User: The target is a ribbon-helix-helix domain-containing protein from Rhodospirillales.

Target sequence: MSSKEKSGLVSRNVTIGAHRTSIRLEPDMWNALRDICRREHVTIHDIATVVSVRKASGSSLPAAMRVFVMAYFRMAATEEGHSLAGHGPGGAYMFSLAEKRSEEQDNADFAPLGGNEKLSARK

Starting nanobody, numbered sequentially: QVQLVESGGGLVQAEGSLRLSCLVSGDNIRVIAAGWYRQAPGKQREFVARIRLSVFIEYADSVRGRFTISKDNSKKTLYLQMGSLQPEDTAVYYCRLESDEDYWGQGTQVTVSS

Predicted structure:
Amino acid sequence: MSSKEKSGLVSRNVTIGAHRTSIRLEPDMWNALRDICRREHVTIHDIATVVSVRKASGSSLPAAMRVFVMAYFRMAATEEGHSLAGHGPGGAYMFSLAEKRSEEQDNADFAPLGGNEKLSARK
Amino acid sequence: QVQLVESGGGLVQAEGSLRLSCLVSGDNIRVIAAGWYRQAPGKQREFVARIRLSVFIEYADSVRGRFTISKDNSKKTLYLQMGSLQPEDTAVYYCRLESDEDYWGQGTQVTVSS
Repeated sequence: MSSKEKSGLVSRNVTIGAHRTSIRLEPDMWNALRDICRREHVTIHDIATVVSVRKASGSSLPAAMRVFVMAYFRMAATEEGHSLAGHGPGGAYMFSLAEKRSEEQDNADFAPLGGNEKLSARK
Repeated sequence: QVQLVESGGGLVQAEGSLRLSCLVSGDNIRVIAAGWYRQAPGKQREFVARIRLSVFIEYADSVRGRFTISKDNSKKTLYLQMGSLQPEDTAVYYCRLESDEDYWGQGTQVTVSS
């Protein structure tokens, strides 16, 4: 990337219906979306299409995609997971978080896949 | 080849509960949404509940608060937990998978008596 330097955003093309558009998101957001695509066996285009239809009318697509990523992982959060991560009152140690994920990783992983995952979700 | 088989229907008294299951068998396919529809005699098939991308859940107004849709990917099964059942819920219930094409089950009868 050159930016963020330039801003830390990476642009990728997505298709929504018959329209192609470009979305700029942080690398970690693209990594999260890739993980979702793998787990759900869908493509980034499927995600962008559903999110585009369901977003609030005043919200931009990149913003709605970020909210989708947050909602997806928040719904999987359990008390056990919080406990293992040291979250909560009592001053638990945070595990080392100096760096979560290194950049770059390319991802042919946005290829289409079919599948179901067992999750509950609300709009 | 994909097949959907619903089960769990039957006769139940008003205010009762049932849990429907939809077993998905055959080849793996890309599934954008999974849901339940129902058709009462003489009426058009109507939407009941749907999960999109494992995040977005929608319910018809007539069932909101009484029905809960869920799925278990490890069992390739979609569920509909129906509570506080009323005679108006009497219908054949169908599961549906939305992919490049729509796949429908053959339906399971739910009959709610007073």

All structures and outcomes here are a model's predictions, unverified by measurement.

How would mutating the binder from L to T at position 53 change its engagement with the target?

Model: It is predicted to weaken engagement greatly. In CDR2, L53 rests against a hydrophobic patch formed by the target's V42, I47, V50 and F68. The mutant cannot be placed reliably, perhaps because threonine is too short and polar for that patch. The starting design remains the reference.

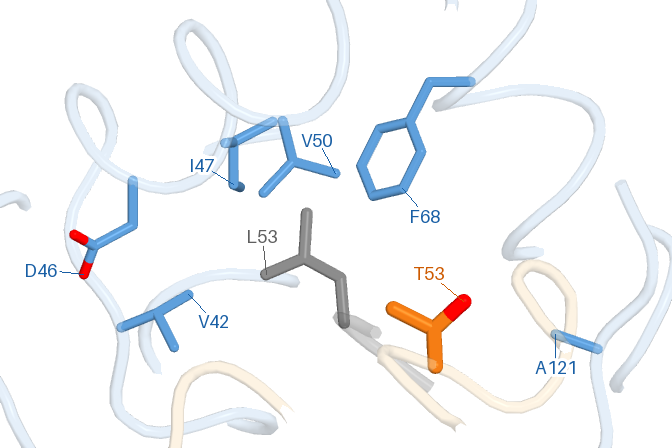
L to T at position 53, overlaid on the reference pose, with the old side chain gray, the new one orange and target residues, including V42, I47, V50 and F68, blue. These views use one predicted model apiece and draw its polar contacts as dashes; the discussion ignores those that don't recur across predictions.

User: Evaluate L to F at position 53: better binder, worse binder, or equivalent?

Model: A far worse binder, by prediction, again without a dependable pose. Phenylalanine is hydrophobic but bulkier and more rigid, which suggests that the patch needs leucine's shape as well as its oiliness.

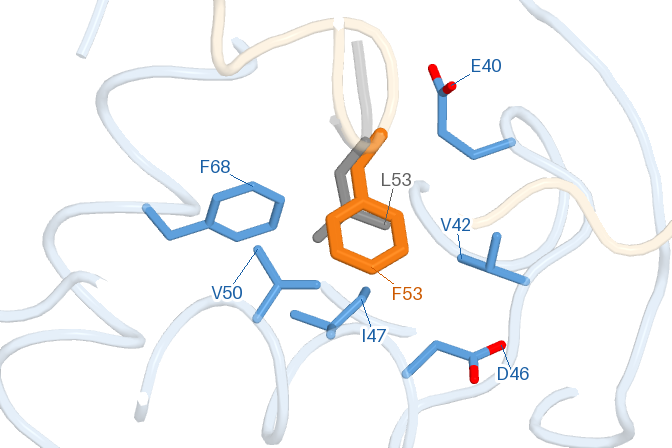
L to F at position 53, overlaid on the reference pose beside target V42, I47, V50 and F68.

User: What is your best estimate: does I to V at position 29 strengthen, weaken or preserve binding?

Model: Preserves it, by this estimate. The pose shifts, but neither side chain at this CDR1 position touches the target consistently. The reference keeps I29.

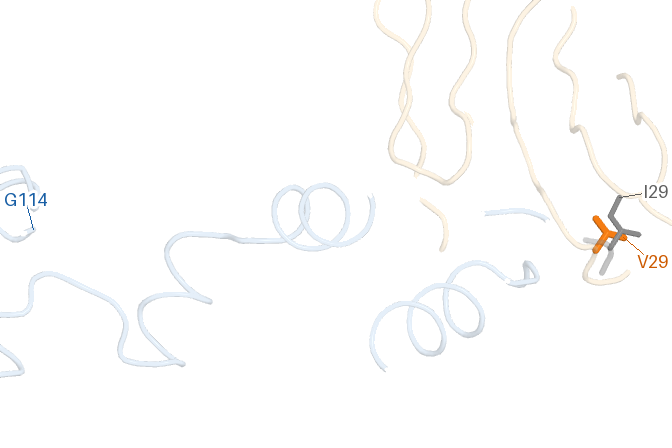
I to V at position 29, with target G114.

User: Does a mutant with A to I at position 33 and S to Y at position 99 bind more tightly than the reference?

Model: Yes, it is predicted to bind more tightly, and it becomes the reference. In CDR3, S99 has no lasting contact, whereas Y99 lies against target D46 and hydrogen-bonds to it. Binder position 33 has no regular partner before or after. The pose also shifts, bringing binder R52 against target R54 and letting framework N73 hydrogen-bond to target E40. Tyrosine's reach may help, but this mutant cannot separate the two mutations.

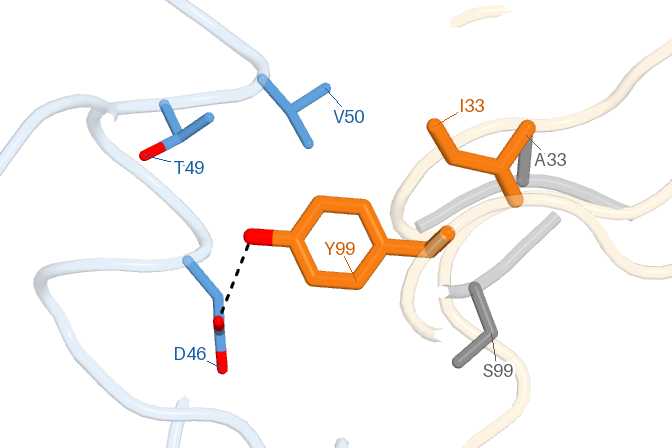
A to I at position 33 and S to Y at position 99, with the old binder overlaid on the new pose near target D46, T49 and V50.

User: Say whether R to L at position 30 together with R to L at position 52 hurts or helps binding.

Model: It hurts badly in the model. Binder R30 forms a salt bridge with target D46, while binder R52 touches target V50 and the like-charged R54. With both replaced, no convincing pose emerges. Losing the salt bridge is a plausible cause, though either mutation could be responsible.

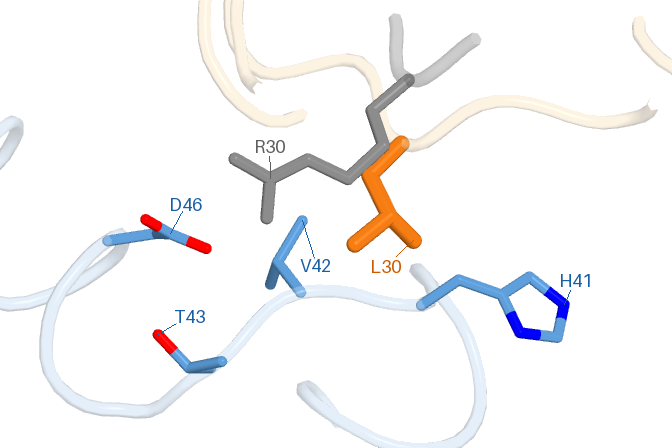
R to L at position 30, with target H41, V42, T43 and D46.

User: How would Y to K at position 99 change engagement?

Model: Predicted engagement falls sharply. Lysine could in principle pair with the target's acidic D46, yet it only grazes it, and tyrosine's packing and hydrogen bond are gone. Opposite charge alone seems insufficient here.

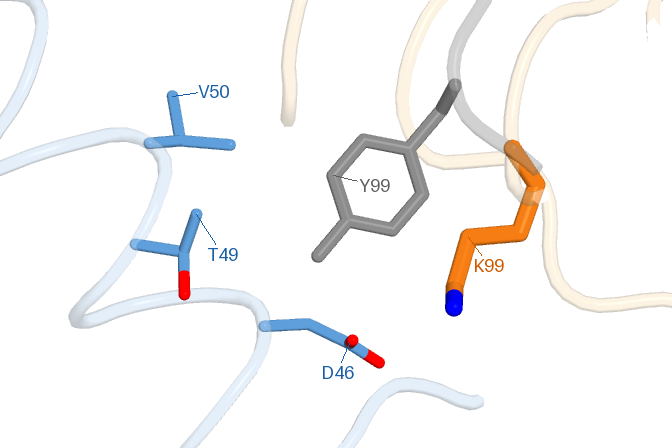
Y to K at position 99, with target D46, T49 and V50.

User: Is the binder better, worse or equivalent with S to V at position 54?

Model: Equivalent, as modelled. Binder S54 hydrogen-bonds to target E40, whereas valine merely brushes target E40 and M75. Binder V55 gains contact with target A71, which may offset the lost bond. The reference keeps serine.

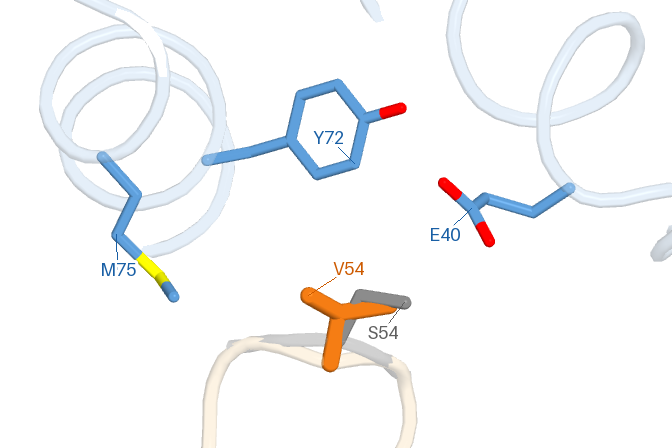
S to V at position 54, with target E40, Y72 and M75.

User: Would you expect I to V at position 32 plus Y to S at position 99 to strengthen, weaken or preserve binding?

Model: The pair is expected to weaken it greatly. In CDR1, I32 touches target V42 and D46, and valine retains only D46, while binder R30 picks up V42. Serine loses tyrosine's hold on D46. That loss is a likely suspect given the lysine mutant, but this pair alone cannot settle it.

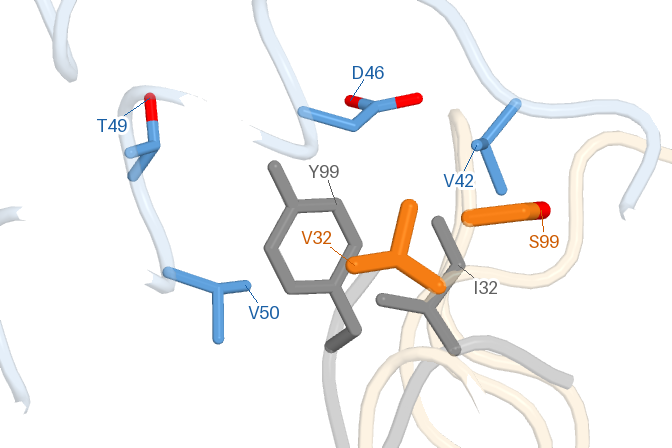
I to V at position 32 and Y to S at position 99, with target V42, D46, T49 and V50.

User: Does combining F to W at position 56 with Y to A at position 99 give tighter binding than the reference?

Model: No; predicted binding is much weaker. Tryptophan meets the same target residues as phenylalanine: V50, V51, R54 and F68. Alanine loses target D46, and binder N73 loses its hydrogen bond to target E40, although binder R30 gains target V42. Removing tyrosine could explain the drop, so tryptophan's own effect is unknown.

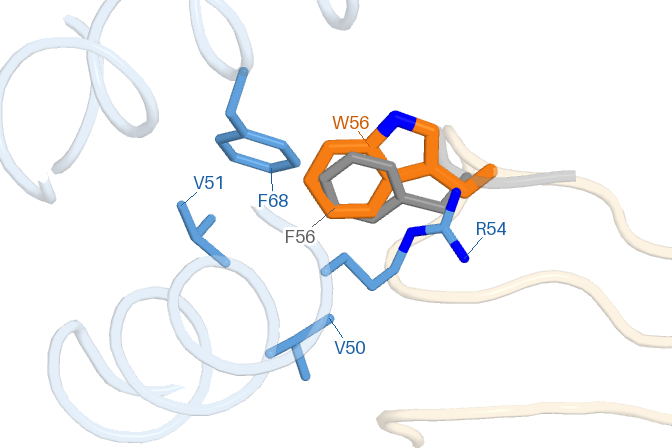
F to W at position 56, with target V50, V51, R54 and F68.

User: Does V to I at position 55 hurt or help?

Model: It is predicted to hurt. Binder V55 nestles against target F68, Y72 and M75. Isoleucine keeps these and adds A71, but neighbouring binder F56 loses target V51. The extra bulk may disturb how CDR2 sits.

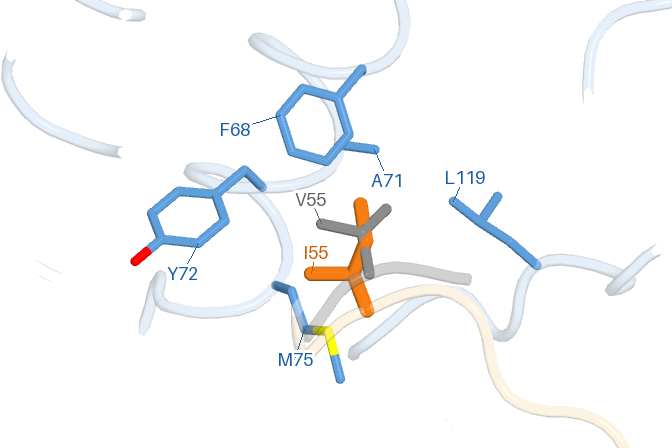
V to I at position 55, with target F68, A71, Y72 and M75.

User: How would R to A at position 52 change engagement?

Model: It strengthens modelled engagement, and this mutant becomes the reference. Arginine leans on target V50 and R54, placing two positive charges together, while alanine touches only R54. Relief of crowding and repulsion may explain the gain, although binder R50 now sits near that same target charge.

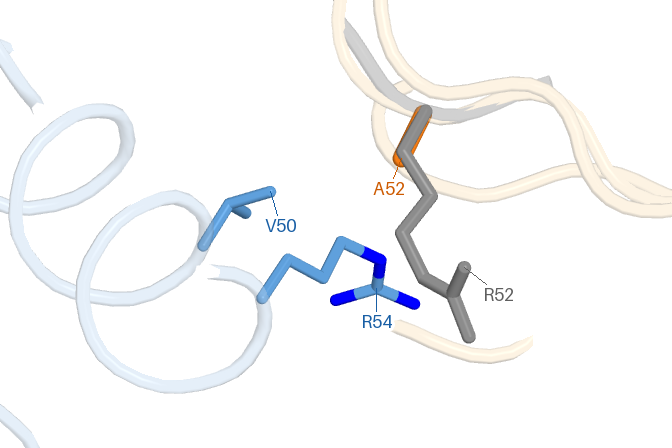
R to A at position 52, with target V50 and R54.

User: Evaluate A to L at position 52: better, worse or equivalent?

Model: A worse binder, by prediction. Leucine contacts target V50 in place of R54. Since it is uncharged like alanine, small size appears to matter here beyond simply removing the positive charge.

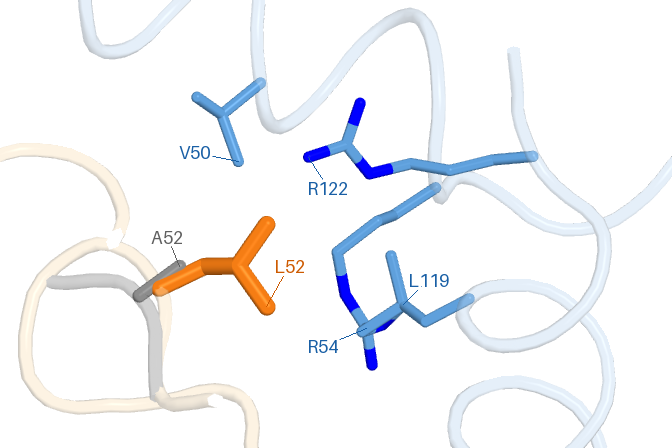
A to L at position 52, with the old binder overlaid on the new pose near target V50 and R54.

User: By your estimate, does Y to F at position 99 strengthen, weaken or preserve binding?

Model: Weakens, by this estimate. Phenylalanine still lies against target D46 and adds T49 and V50, but it lacks the hydroxyl that hydrogen-bonds to D46. The broader packing apparently cannot replace that bond.

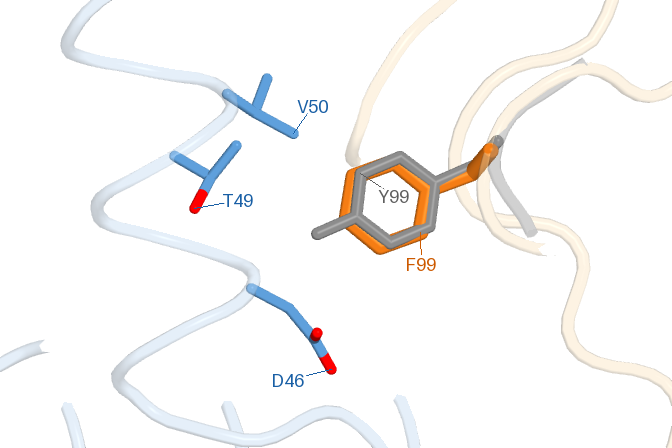
Y to F at position 99, with target D46, T49 and V50.

User: With I to V at position 32 alone, is binding tighter than in the reference?

Model: Yes, computed binding is tighter, making this the new reference. Valine gives up target V42 and keeps D46. Meanwhile binder R30 settles against D46, and binder N73 gains packing with target E40 and a hydrogen bond to the backbone of target R39. The smaller residue may let the binder seat better. This also points to tyrosine's removal as the problem in the earlier double mutant containing V32.

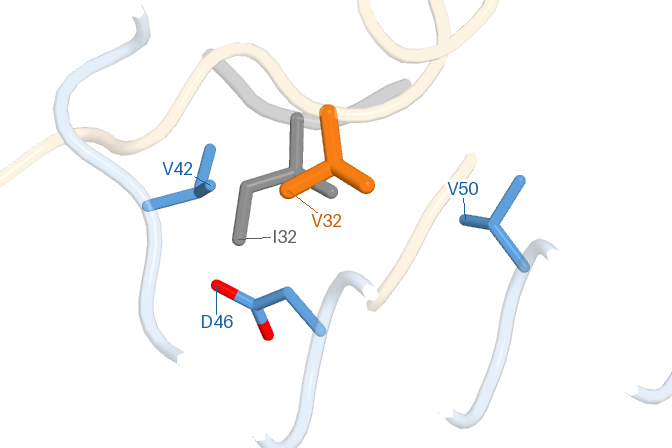
I to V at position 32, with target V42, D46 and V50.

User: Say whether R to H at position 30 hurts or helps.

Model: It hurts, according to the prediction. Histidine trades arginine's salt bridge and packing with target D46 for a hydrogen bond to the backbone of target H41, and binder N73 no longer presses against target E40. Shorter and mostly neutral, histidine is probably a poorer partner for the aspartate.

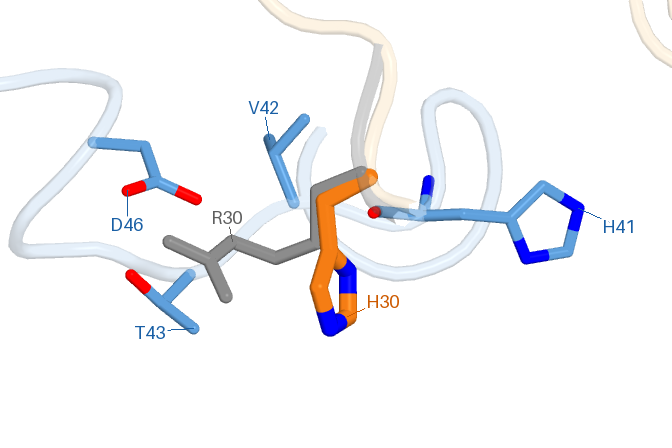
R to H at position 30, with target H41, V42, T43 and D46.

User: How would E to R at position 101 change engagement?

Model: It leaves predicted engagement about the same. Neither residue at this CDR3 position holds a target contact, which may be why the charge reversal is tolerated. The reference keeps E101.

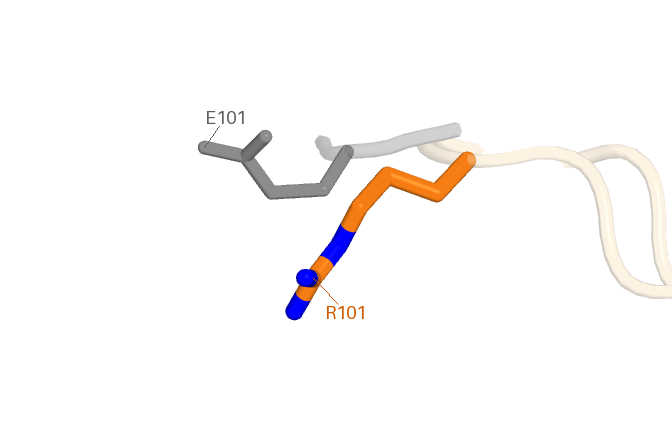
E to R at position 101, with no target residue near enough to draw.

User: On the current reference, is I to V at position 29 better, worse or equivalent?

Model: Equivalent again in the model. Both side chains still lack a persistent target partner, and the mutation is not carried forward.

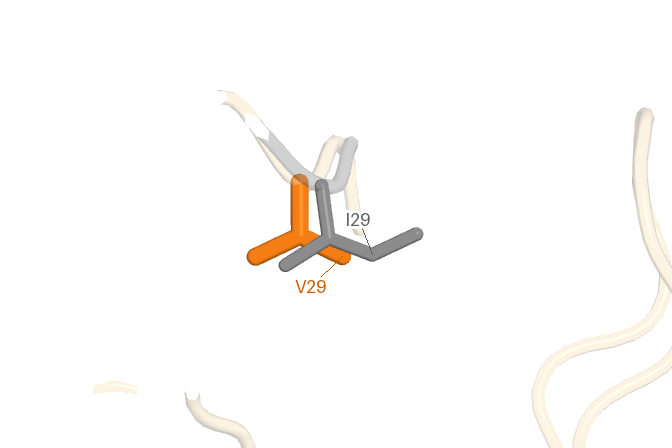
I to V at position 29, with no target residue within drawing range.

User: Would you estimate that S to I at position 54 with V to F at position 55 strengthens, weakens or preserves binding?

Model: Weakens, by this prediction. Isoleucine replaces serine's hydrogen bond with packing against target E40, F68 and Y72. Phenylalanine keeps target F68, Y72 and M75, exchanging L97 for A71. As the pose shifts, binder R30 moves its packing from target D46 to T43, binder N73 switches from the backbone of target R39 to that of E40, and framework K71 loses its salt bridge with E40. The combined bulk may push the binder out of its preferred seat.

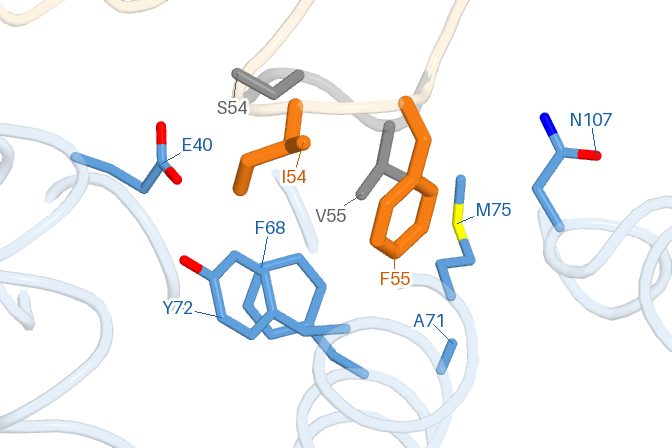
S to I at position 54 and V to F at position 55, with the old binder overlaid on the new pose near target E40, F68, A71, Y72 and M75.

User: Which design comes out best overall?

Model: The best carries I to V at position 32, A to I at position 33, R to A at position 52 and S to Y at position 99. It is predicted to be a far better binder than the start, with a confidently modelled interface.

Final sequence: QVQLVESGGGLVQAEGSLRLSCLVSGDNIRVVIAGWYRQAPGKQREFVARIALSVFIEYADSVRGRFTISKDNSKKTLYLQMGSLQPEDTAVYYCRLEYDEDYWGQGTQVTVSS

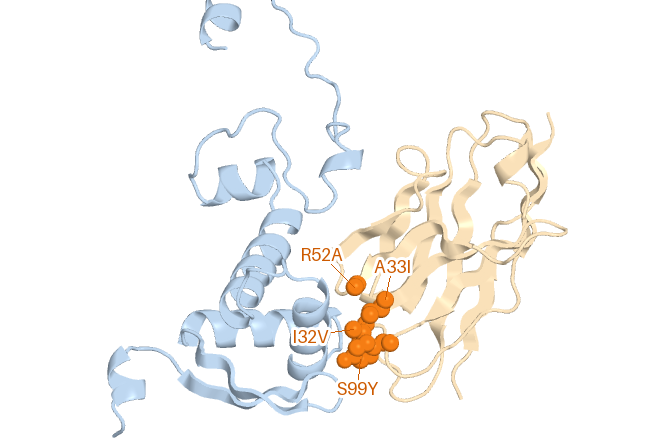
The whole final complex, with the target pale blue, the binder pale orange and side chains that differ from the start as orange spheres.

User: What does this target want from a binder?

Model: The predictions favor closely fitted hydrophobic side chains in CDR2. Binder L53, V55 and F56 cover a largely helical target surface around I47, V50, F68 and Y72, and binder I33 also reaches V50 in the final pose.

Polar contacts surround that core. Target D46 is best served by arginine at binder position 30 and tyrosine at 99, with a compact valine at 32. Target E40 meets binder S54, K71 and N73, though valine is tolerated at 54. Facing target R54, a small neutral alanine is favored at binder position 52.

On the binder, the predictions argue against replacing L53 with threonine or phenylalanine, adding bulk at 52 or 55, or giving up the R30 salt bridge or Y99 hydroxyl. Touching more target residues does not by itself improve predicted binding.